# Antibody Fv mutants against the phage PhiH1 repressor

The target is the phage PhiH1 repressor protein from Natrialbaceae: MRTHASWMSKNDDRILEYLAHHGPQRALELRSALADRSAALDFRPMYLQKRLEILADAGLVSYDGLKYDVSSRGRAYLAGEFDASTLSRRRSS

The starting Fv, numbered sequentially along each chain, is: VH: QVQLQQSGPRLVRPSQTLSLTCAISGDSISNKYRYWSWIRQSPSRGLEWLGRTSLALDDMNDYAVSVKSRITVNPDTSRNQFTLQLNSVTPEDTALYYCARTDEQNGNSGFDYWGQGTLVTVSS VL: QSALTQPASVSGSPGQSITISCTGTSSDVGRYDFVSWYQQHPDKAPKVLLYDVTKRSSGVSSRFSGSKSGNTASLTISGLQAEDQADYHCSSYAYLNLYVFGGGTKLTVL

In silico complex, binder last:
């Protein structure tokens, strides 16, 4: 059973699941793929970008300079093996 | 045709709250592909984005770091408008304030419609 | 502190081409393809010319084009006309502030 942080959206689970199943994606590829799966996942481009950055700051997503992927922590979260409720919201630097 | 019409007081005293309204015609504040922003312009800082709201179910308001502790942007679906509240103003908040729209339906990330602008002076 | 650096002024003669630069960092212009350009005539609100680096807004002349290399975005105006005399602003997505603007460039048509 997954444990959300208070700042997480249910959309974050869908993003992490897709990356875990399909591997690294560019943000535009990910947007198109999610929109193809469901009208509920037809995210605005800047909204999706915002969620990816939030997840990356929390260590649930990795970014290699081109593509986003689920991290080892993200995979543990999806498996219910990591408690995300202990993660804090991103802070401005 | 989309039109953003601003209203609100033009003189505000220091430490008080600046409040502005942006009324929308030709579009709906509830459209899930729209963001509604406040932007200000001053000679010393140029254009500065302050914050935005959207009525998409799973999207929170966003605010610029510089004003995050003092700003609120509120939608009003019944009047098809949105407001800016900026608390504890100082003379450094003197600027020309604009409301503006972003329409992301086709990936458009620019501010495609702007209000007419409201010059707000903060002075004692 | 404008996050994006633009030249304060640029000039050109009618019919020439000019380019206005907008330099950010690897955390904004260099990272995202959410760069926009705005034209602002005196006493008027800004008007969007380009978005997403290269895409022209509806009704904007093909004389306006955009590009990006590394941390620098560029607006090019070809076939310069007297009506192009205005202030030009760039903006970019930046995660912490969502939008940051350049300081603006005054274009004078000689």
């Amino acid at each position: 059973m997954r444990t959300h942080a208070s700042w997480m959206s249910k959309n974050d689970d869908r993003i992490l699941e897709y990356l875990a199943h399909h591997g690294p994606q560019r943000a535009l590829e990910l947007r198109s793929a999610l929109a193809d799966r469901s009208a509920a996942l037809d995210f605005r481009p800047m909204y999706l970008q915002k969620r990816l950055e939030i997840l990356a700051d929390a260590g649930l997503v990795s970014y290699d300079g081109l593509k986003y992927d689920v991290s080892s922590r993200g995979r543990a979260y999806l498996a219910g093996e990591f408690d995300a409720s202990t993660l804090s919201r991103r802070r401005s630097s | 045709q989309v039109q953003l019409q601003q209203s609100g007081p033009r003189l505000v005293r220091p430490s008080q709250t600046l409040s502005l309204t942006c009324a929308i015609s030709g579009d709906s504040i509830s459209n899930k592909y729209r963001y509604w922003s406040w932007i200000r312009q001053s000679p010393s800082r140029g254009l500065e984005w302050l914050g935005r709201t959207s009525l998409a179910l799973d999207d929170m308001n966003d605010y610029a770091v510089s004003v995050k502790s003092r700003i609120t942007v509120n939608p009003d679906t019944s009047r098809n408008q949105f407001t800016l509240q900026l608390n504890s103003v100082t003379p450094e908040d003197t600027a020309l304030y604009y409301c503006a729209r972003t329409d992301e339906q086709n990936g458009n990330s620019g501010f495609d419609y702007w209000g007419q602008g409201t010059l707000v002076t903060v002075s004692s | 502190q404008s996050a994006l650096t633009q030249p304060a002024s640029v000039s050109g003669s009618p019919g020439q081409s000019i380019t206005i630069s907008c330099t950010g960092t690897s955390s904004d212009v260099g990272r995202y393809d959410f760069v926009s350009w705005y034209q602002q005539h005196p006493d008027k609100a800004p008007k969007v010319l380009l978005y997403d680096v290269t895409k022209r807004s509806s009704g904007v002349s093909s004389r306006f084009s955009g590009s990006k290399s590394g941390n620098t975005a560029s607006l090019t105006i070809s076939g310069l006309q007297a009506e192009d005399q205005a202030d030009y602003h760039c903006s970019s997505y930046a995660y912490l502030n969502l939008y940051v603007f350049g300081g603006g460039t005054k274009l004078t048509v000689l």

All structures and binding outcomes here are computed predictions, not assay measurements.

## Light-chain Y32N/L96Q

Problem: Should I prioritize light-chain Y32N/L96Q when choosing which binders to make?

Solution: Yes, predicted binding rises, and this mutant becomes the baseline. Light-chain N32 gives up the tyrosine's contacts with target Q49 and E53, including a hydrogen bond, while Q96 keeps target S92 but leaves R90. These losses do not explain the gain.

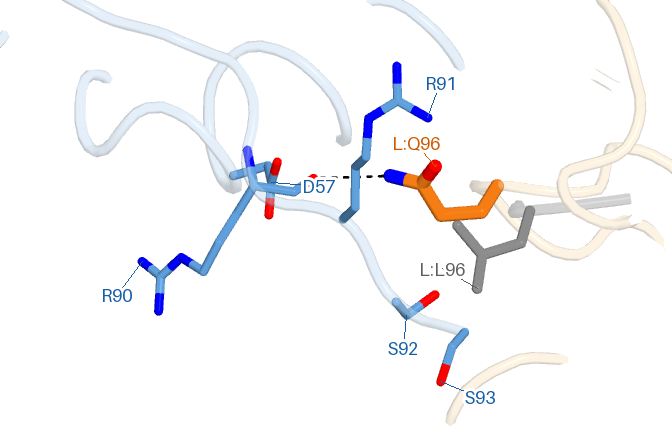
Light-chain L96Q (old side chain gray, new orange) with target R90, R91 and S92 (blue). Throughout, dashed lines are the polar contacts of just the one model drawn; a bond that most other predictions lack is treated as absent in the text.

## Heavy-chain M60D, light-chain Q96L

Problem: Does heavy-chain M60D with light-chain Q96L leave binding intact?

Solution: Yes, and it improves predicted binding, so both mutations carry forward. Heavy-chain M60 only grazes target K50, whereas D60 rests against target S93. The restored light-chain leucine brushes target R90 and R91. An acid may suit these basic surroundings, but neither mutation is tested alone.

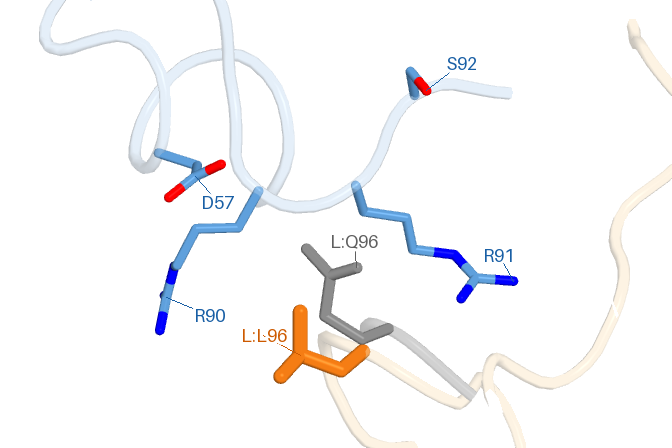
Light-chain Q96L with target D57, R90, R91 and S92.

## Light-chain Y95D

Problem: Before I put light-chain Y95D on the order sheet, does it hurt binding?

Solution: No, it is predicted to be essentially neutral, and the baseline stays. The tyrosine touches target E53, I54 and R91 and hydrogen-bonds to D57. Aspartate keeps only target E53, a like charge, so the ring appears dispensable in this baseline.

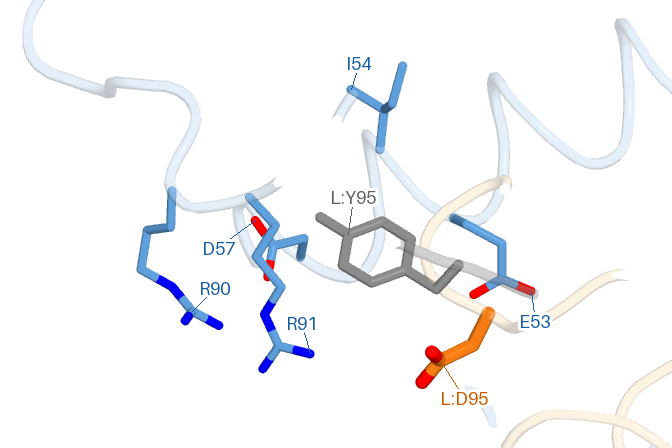
Light-chain Y95D with target E53, I54 and D57.

## Heavy-chain D59G, light-chain F34Y

Problem: Should I prioritize heavy-chain D59G with light-chain F34Y?

Solution: No, keep the baseline; predicted binding falls sharply. Glycine removes heavy-chain D59's salt bridges to target R44 and K50 and its contact with Y47. Light-chain Y34 adds a hydroxyl and loses target P45, keeping M46 and Q49. Either mutation could be responsible.

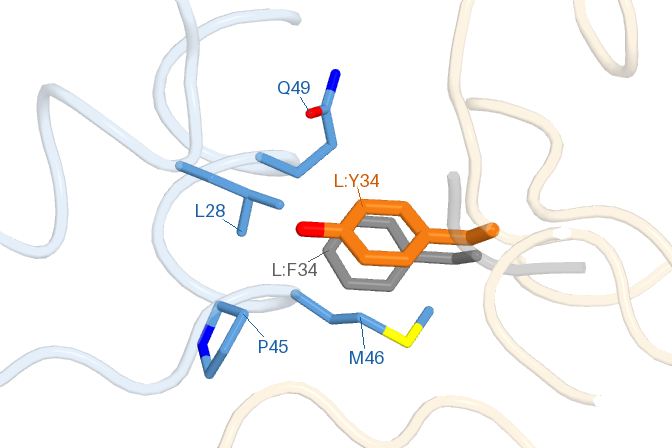
Light-chain F34Y with target P45, M46 and Q49.

## Heavy-chain Y35F, light-chain F34D

Problem: Does heavy-chain Y35F with light-chain F34D leave binding intact?

Solution: No, it severely impairs predicted binding and is dropped. The mutant cannot be placed reliably, so its contacts are unknown. It lacks both the heavy-chain hydroxyl that bonds to target R44 and the light-chain ring covering target P45, M46 and Q49. A charge plausibly suits that largely nonpolar patch poorly.

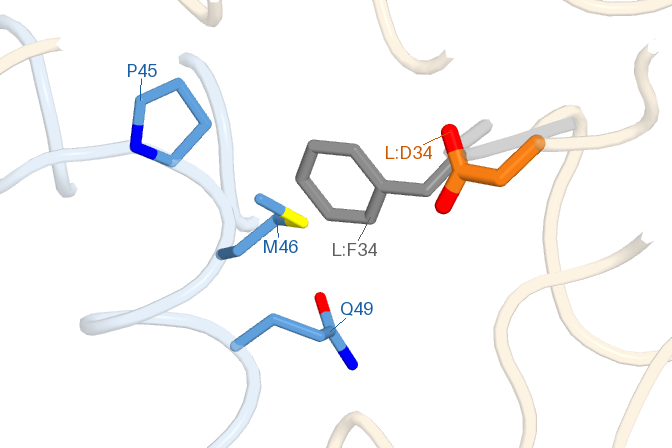
Light-chain F34D with target P45, M46 and Q49.

## Heavy-chain Y33D, light-chain F34W

Problem: Before I order heavy-chain Y33D with light-chain F34W, does it hurt binding?

Solution: Yes, predicted binding suffers, and the baseline stands. Heavy-chain D33 turns a packing contact with target R44 into a salt bridge. However, light-chain W34 loses target Q49, and heavy-chain E104 and S109 lose target P45 and M46 respectively. The larger ring may unsettle its neighbors.

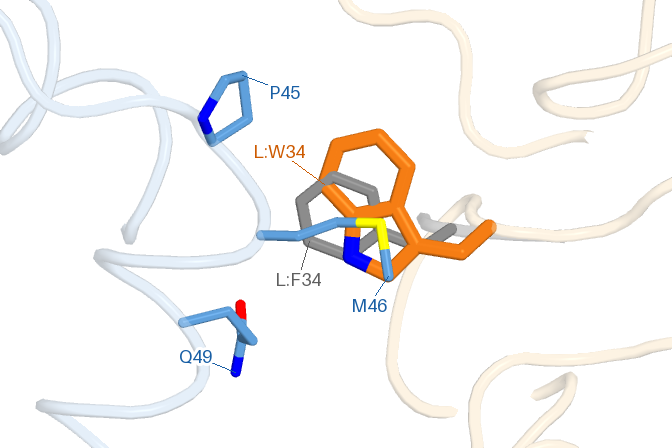
Light-chain F34W with target P45, M46 and Q49.

## Heavy-chain Y33G, light-chain Y99W

Problem: Does heavy-chain Y33G with light-chain Y99W deserve priority?

Solution: Not particularly; predicted binding is about unchanged, and neither mutation is kept. Glycine gives up most of the tyrosine's contact with target R44, while tryptophan still meets target M46. Heavy-chain Y35 gains contact with that methionine as light-chain Y93 loses it, so the changes may offset each other.

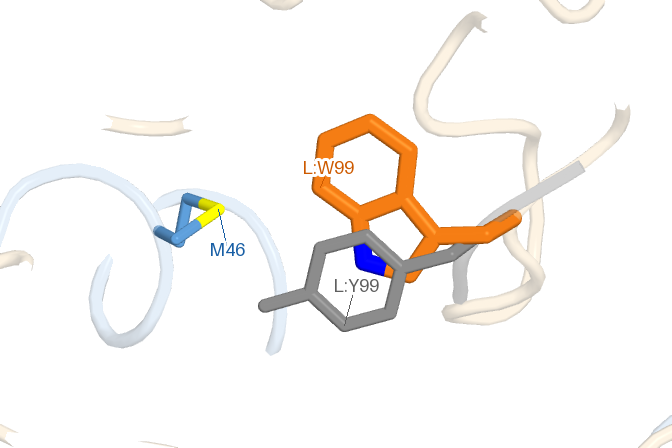
Light-chain Y99W with target M46.

## Light-chain Y99M

Problem: Does light-chain Y99M leave binding intact?

Solution: Yes, and modelled binding improves, making this the baseline. Methionine touches target M46 less than tyrosine does, but heavy-chain Y35 now reaches that residue, and light-chain Y93 and the L96 backbone gain hydrogen bonds to target E53. A slimmer, flexible side chain may let the surrounding loops settle better.

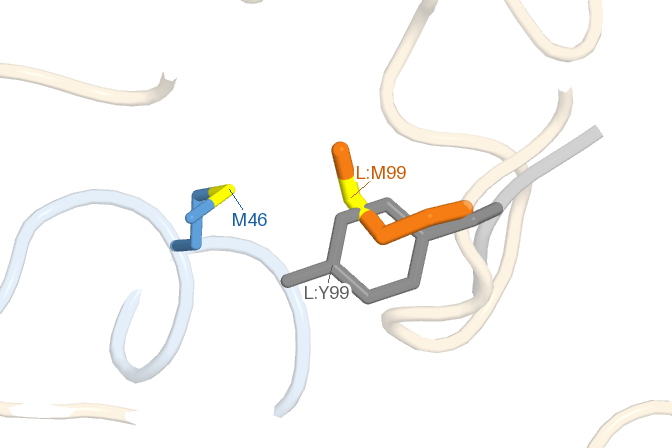
Light-chain Y99M with target M46.

## Light-chain R31L/L96V

Problem: Before light-chain R31L/L96V goes on the order sheet, does it hurt binding?

Solution: Yes, predicted binding suffers badly, so the baseline holds. Light-chain L31 trades a salt bridge with target E53 for contact with target Y63. Light-chain V96 loses the backbone hydrogen bond to E53 and the packing against target I54. Loosening that glutamate from two sides probably contributes.

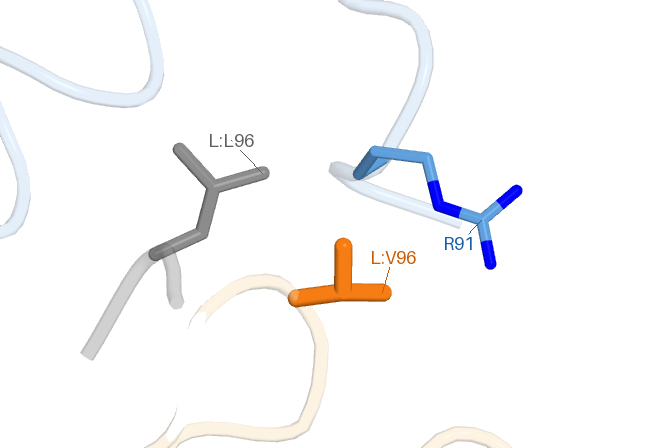
Light-chain L96V with target R91, the old binder overlaid on the new pose.

## Heavy-chain E104D, light-chain L96F

Problem: Should I prioritize heavy-chain E104D with light-chain L96F?

Solution: No, set it aside; predicted binding falls. The shorter heavy-chain D104 gains a hydrogen bond to the target Y47 backbone but loses P45. Light-chain F96 leaves target E53 and I54 for D57, R91 and S92. Heavy-chain S54 also loses its bond to target R44, suggesting a wider shift.

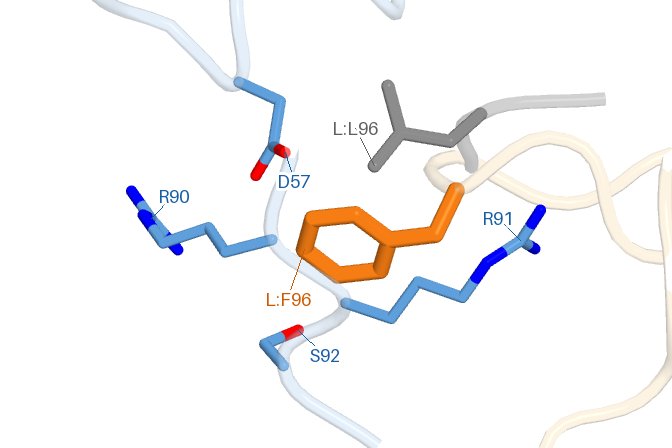
Light-chain L96F with target D57, R91 and S92, the old binder overlaid on the new pose.

## Light-chain Y93D

Problem: Does light-chain Y93D leave binding intact?

Solution: No, it impairs predicted binding and is not kept. The tyrosine lies against target M46, Q49 and E53, hydrogen-bonding to E53 and the K50 backbone. Aspartate merely skims M46, and is probably too short and too acidic to take over. New hydrogen bonds from light-chain N32 and N97 do not compensate.

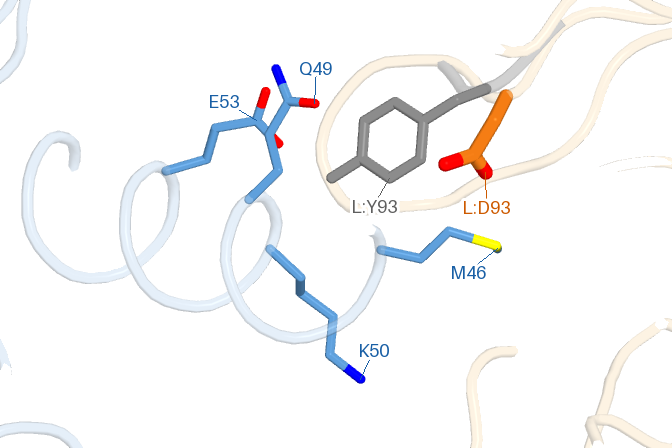
Light-chain Y93D with target M46, Q49, K50 and E53.

## Heavy-chain A56G/L57F

Problem: Before I order heavy-chain A56G/L57F, does it hurt binding?

Solution: No, it is predicted to help, and it becomes the baseline. Heavy-chain L57 has no lasting contact, whereas F57 nestles against target D42, F43, R44 and Y47, its backbone bonding to N11 and Y47. Heavy-chain G56 makes a backbone hydrogen bond to target R44, which alanine only grazes. Glycine's flexibility may help seat the ring, though their contributions cannot be separated.

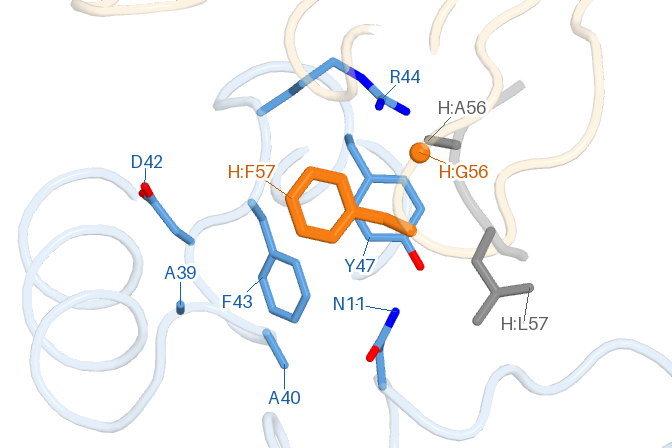
Heavy-chain A56G/L57F with target N11, D42, F43, R44 and Y47.

## Heavy-chain D59Y, light-chain Y93H

Problem: Should heavy-chain D59Y with light-chain Y93H be a priority?

Solution: No, stay with the baseline; predicted binding falls steeply. Heavy-chain Y59 loses the salt bridges to target R44 and K50 and finds no stable replacement. Light-chain H93 keeps only target M46, forfeiting the tyrosine's hydrogen bonds. This echoes light-chain Y93D, although both mutations may contribute.

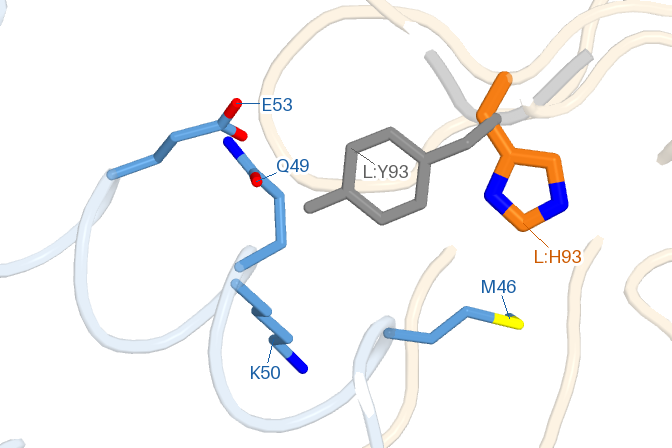
Light-chain Y93H with target M46, Q49, K50 and E53.

## Heavy-chain F57R, light-chain Y93S

Problem: Does binding survive heavy-chain F57R with light-chain Y93S intact?

Solution: No, predicted binding is greatly impaired, and both are dropped. Heavy-chain R57 retains only a glancing contact with target Y47, and light-chain S93 hardly reaches target M46. Two broadly engaged rings disappear together, and arginine may also be unwelcome near target R44.

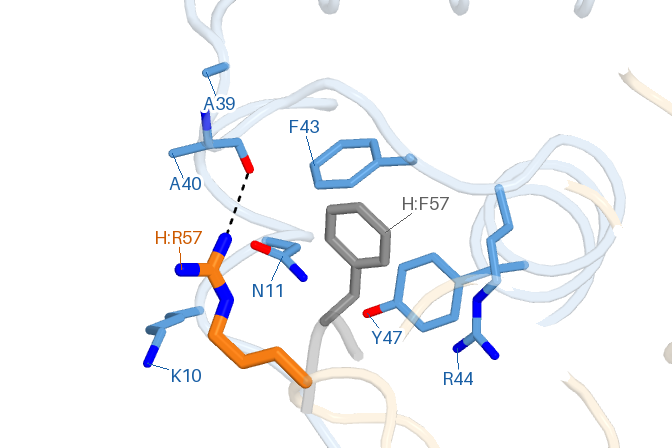
Heavy-chain F57R with target N11, F43, R44 and Y47.

## Heavy-chain D60W, light-chain Y95L

Problem: Before I order heavy-chain D60W with light-chain Y95L, does it hurt binding?

Solution: Yes, modelled binding suffers heavily; the baseline remains. Heavy-chain W60 loses the backbone hydrogen bond to target K50. Light-chain L95 loses target D57, and light-chain Y93 loses its bonds to target K50 and E53. Since light-chain Y95D is tolerated in an earlier baseline, the bulky tryptophan is a plausible but unproven cause.

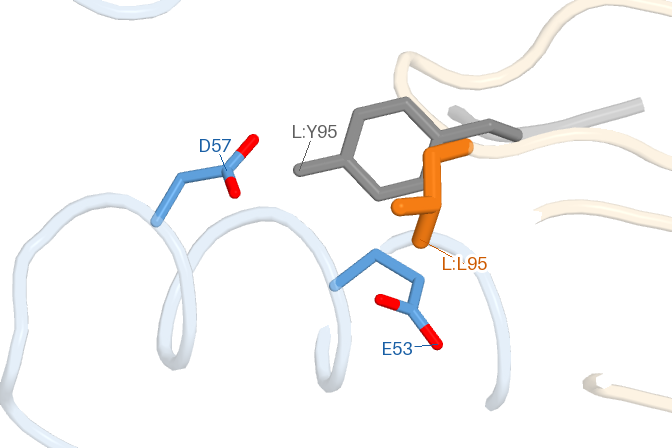
Light-chain Y95L with target E53 and D57.

## Heavy-chain S54D, light-chain Y95F

Problem: Should I prioritize heavy-chain S54D with light-chain Y95F?

Solution: No, leave both out; predicted binding falls. Heavy-chain D54 replaces a hydrogen bond to target R44 with a salt bridge, but heavy-chain D59 loses its own bridge there and F57 loses its backbone bonds. Light-chain F95, lacking the hydroxyl, releases target D57. The two heavy-chain acids may compete for one arginine.

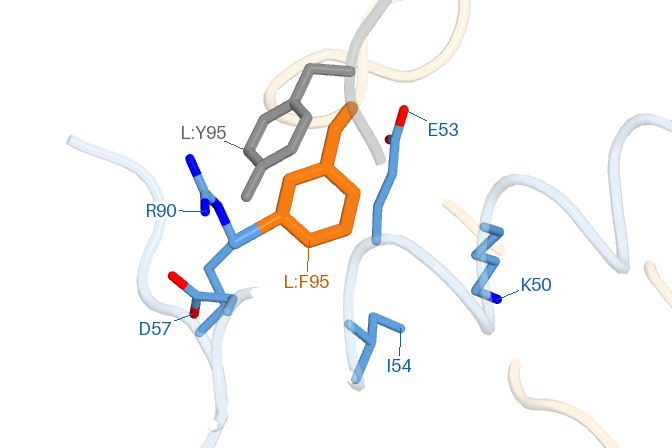
Light-chain Y95F with target E53, I54, D57 and R90.

## Heavy-chain D59Q, light-chain N97S

Problem: Does heavy-chain D59Q with light-chain N97S leave binding intact?

Solution: Yes, predicted binding is essentially untouched, and the baseline stays. Light-chain S97 meets target K50 as asparagine does. Heavy-chain Q59 loses the salt bridges to target R44 and K50, while heavy-chain D58 gains hydrogen bonds to target S9 and Y47, perhaps compensating. Losing those bridges therefore seems insufficient to explain the earlier D59 mutants.

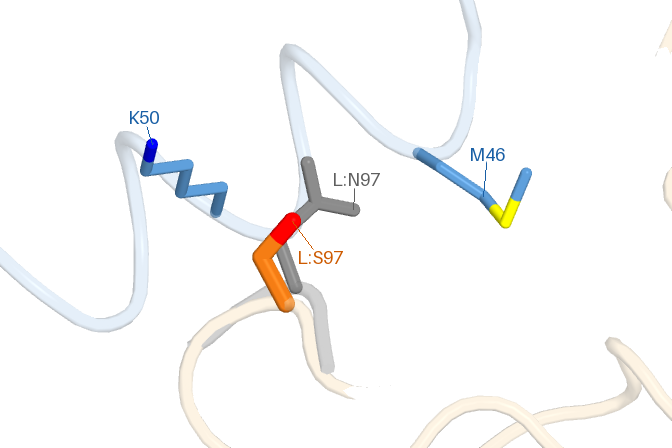
Light-chain N97S with target M46 and K50.

## What the target wants

The best design carries heavy-chain A56G/L57F/M60D and light-chain Y32N/Y99M, and is predicted to bind far better than the start: VH: QVQLQQSGPRLVRPSQTLSLTCAISGDSISNKYRYWSWIRQSPSRGLEWLGRTSLGFDDDNDYAVSVKSRITVNPDTSRNQFTLQLNSVTPEDTALYYCARTDEQNGNSGFDYWGQGTLVTVSS VL: QSALTQPASVSGSPGQSITISCTGTSSDVGRNDFVSWYQQHPDKAPKVLLYDVTKRSSGVSSRFSGSKSGNTASLTISGLQAEDQADYHCSSYAYLNLMVFGGGTKLTVL

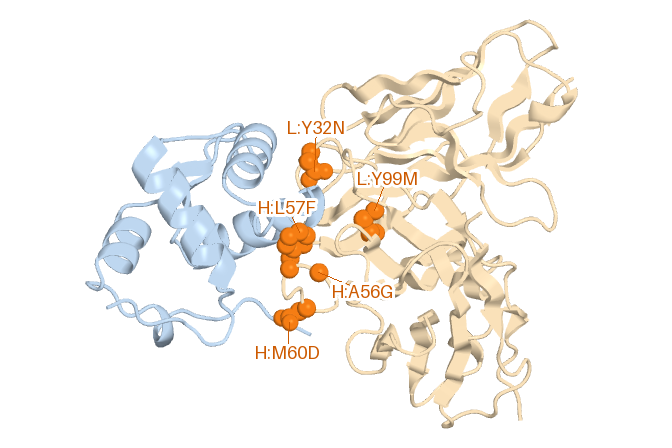
The final complex, target pale blue and binder pale orange, with side chains that differ from the start as orange spheres.

The predictions favor a binder that surrounds target R44, M46, Y47, K50 and E53. On the heavy chain, they favor glycine at 56 paired with phenylalanine at 57, hydrogen bonds to the target arginine from Y35 and S54, and acids at 60, 62 and 104.

On the light chain, they favor tyrosine at 93, spanning target M46 to E53, and flexible methionine at 99; single mutations support both. Paired mutations more tentatively support phenylalanine at 34 over target P45 and M46, with arginine at 31 and leucine at 96 holding target E53.

The predictions disfavor mutants that replace light-chain F34 or Y93, and those that add a salt bridge to target R44 while disturbing neighboring contacts. Heavy-chain 33 and 59 and light-chain 95 each tolerate a substitution in some setting, so a visible contact is not necessarily an essential one.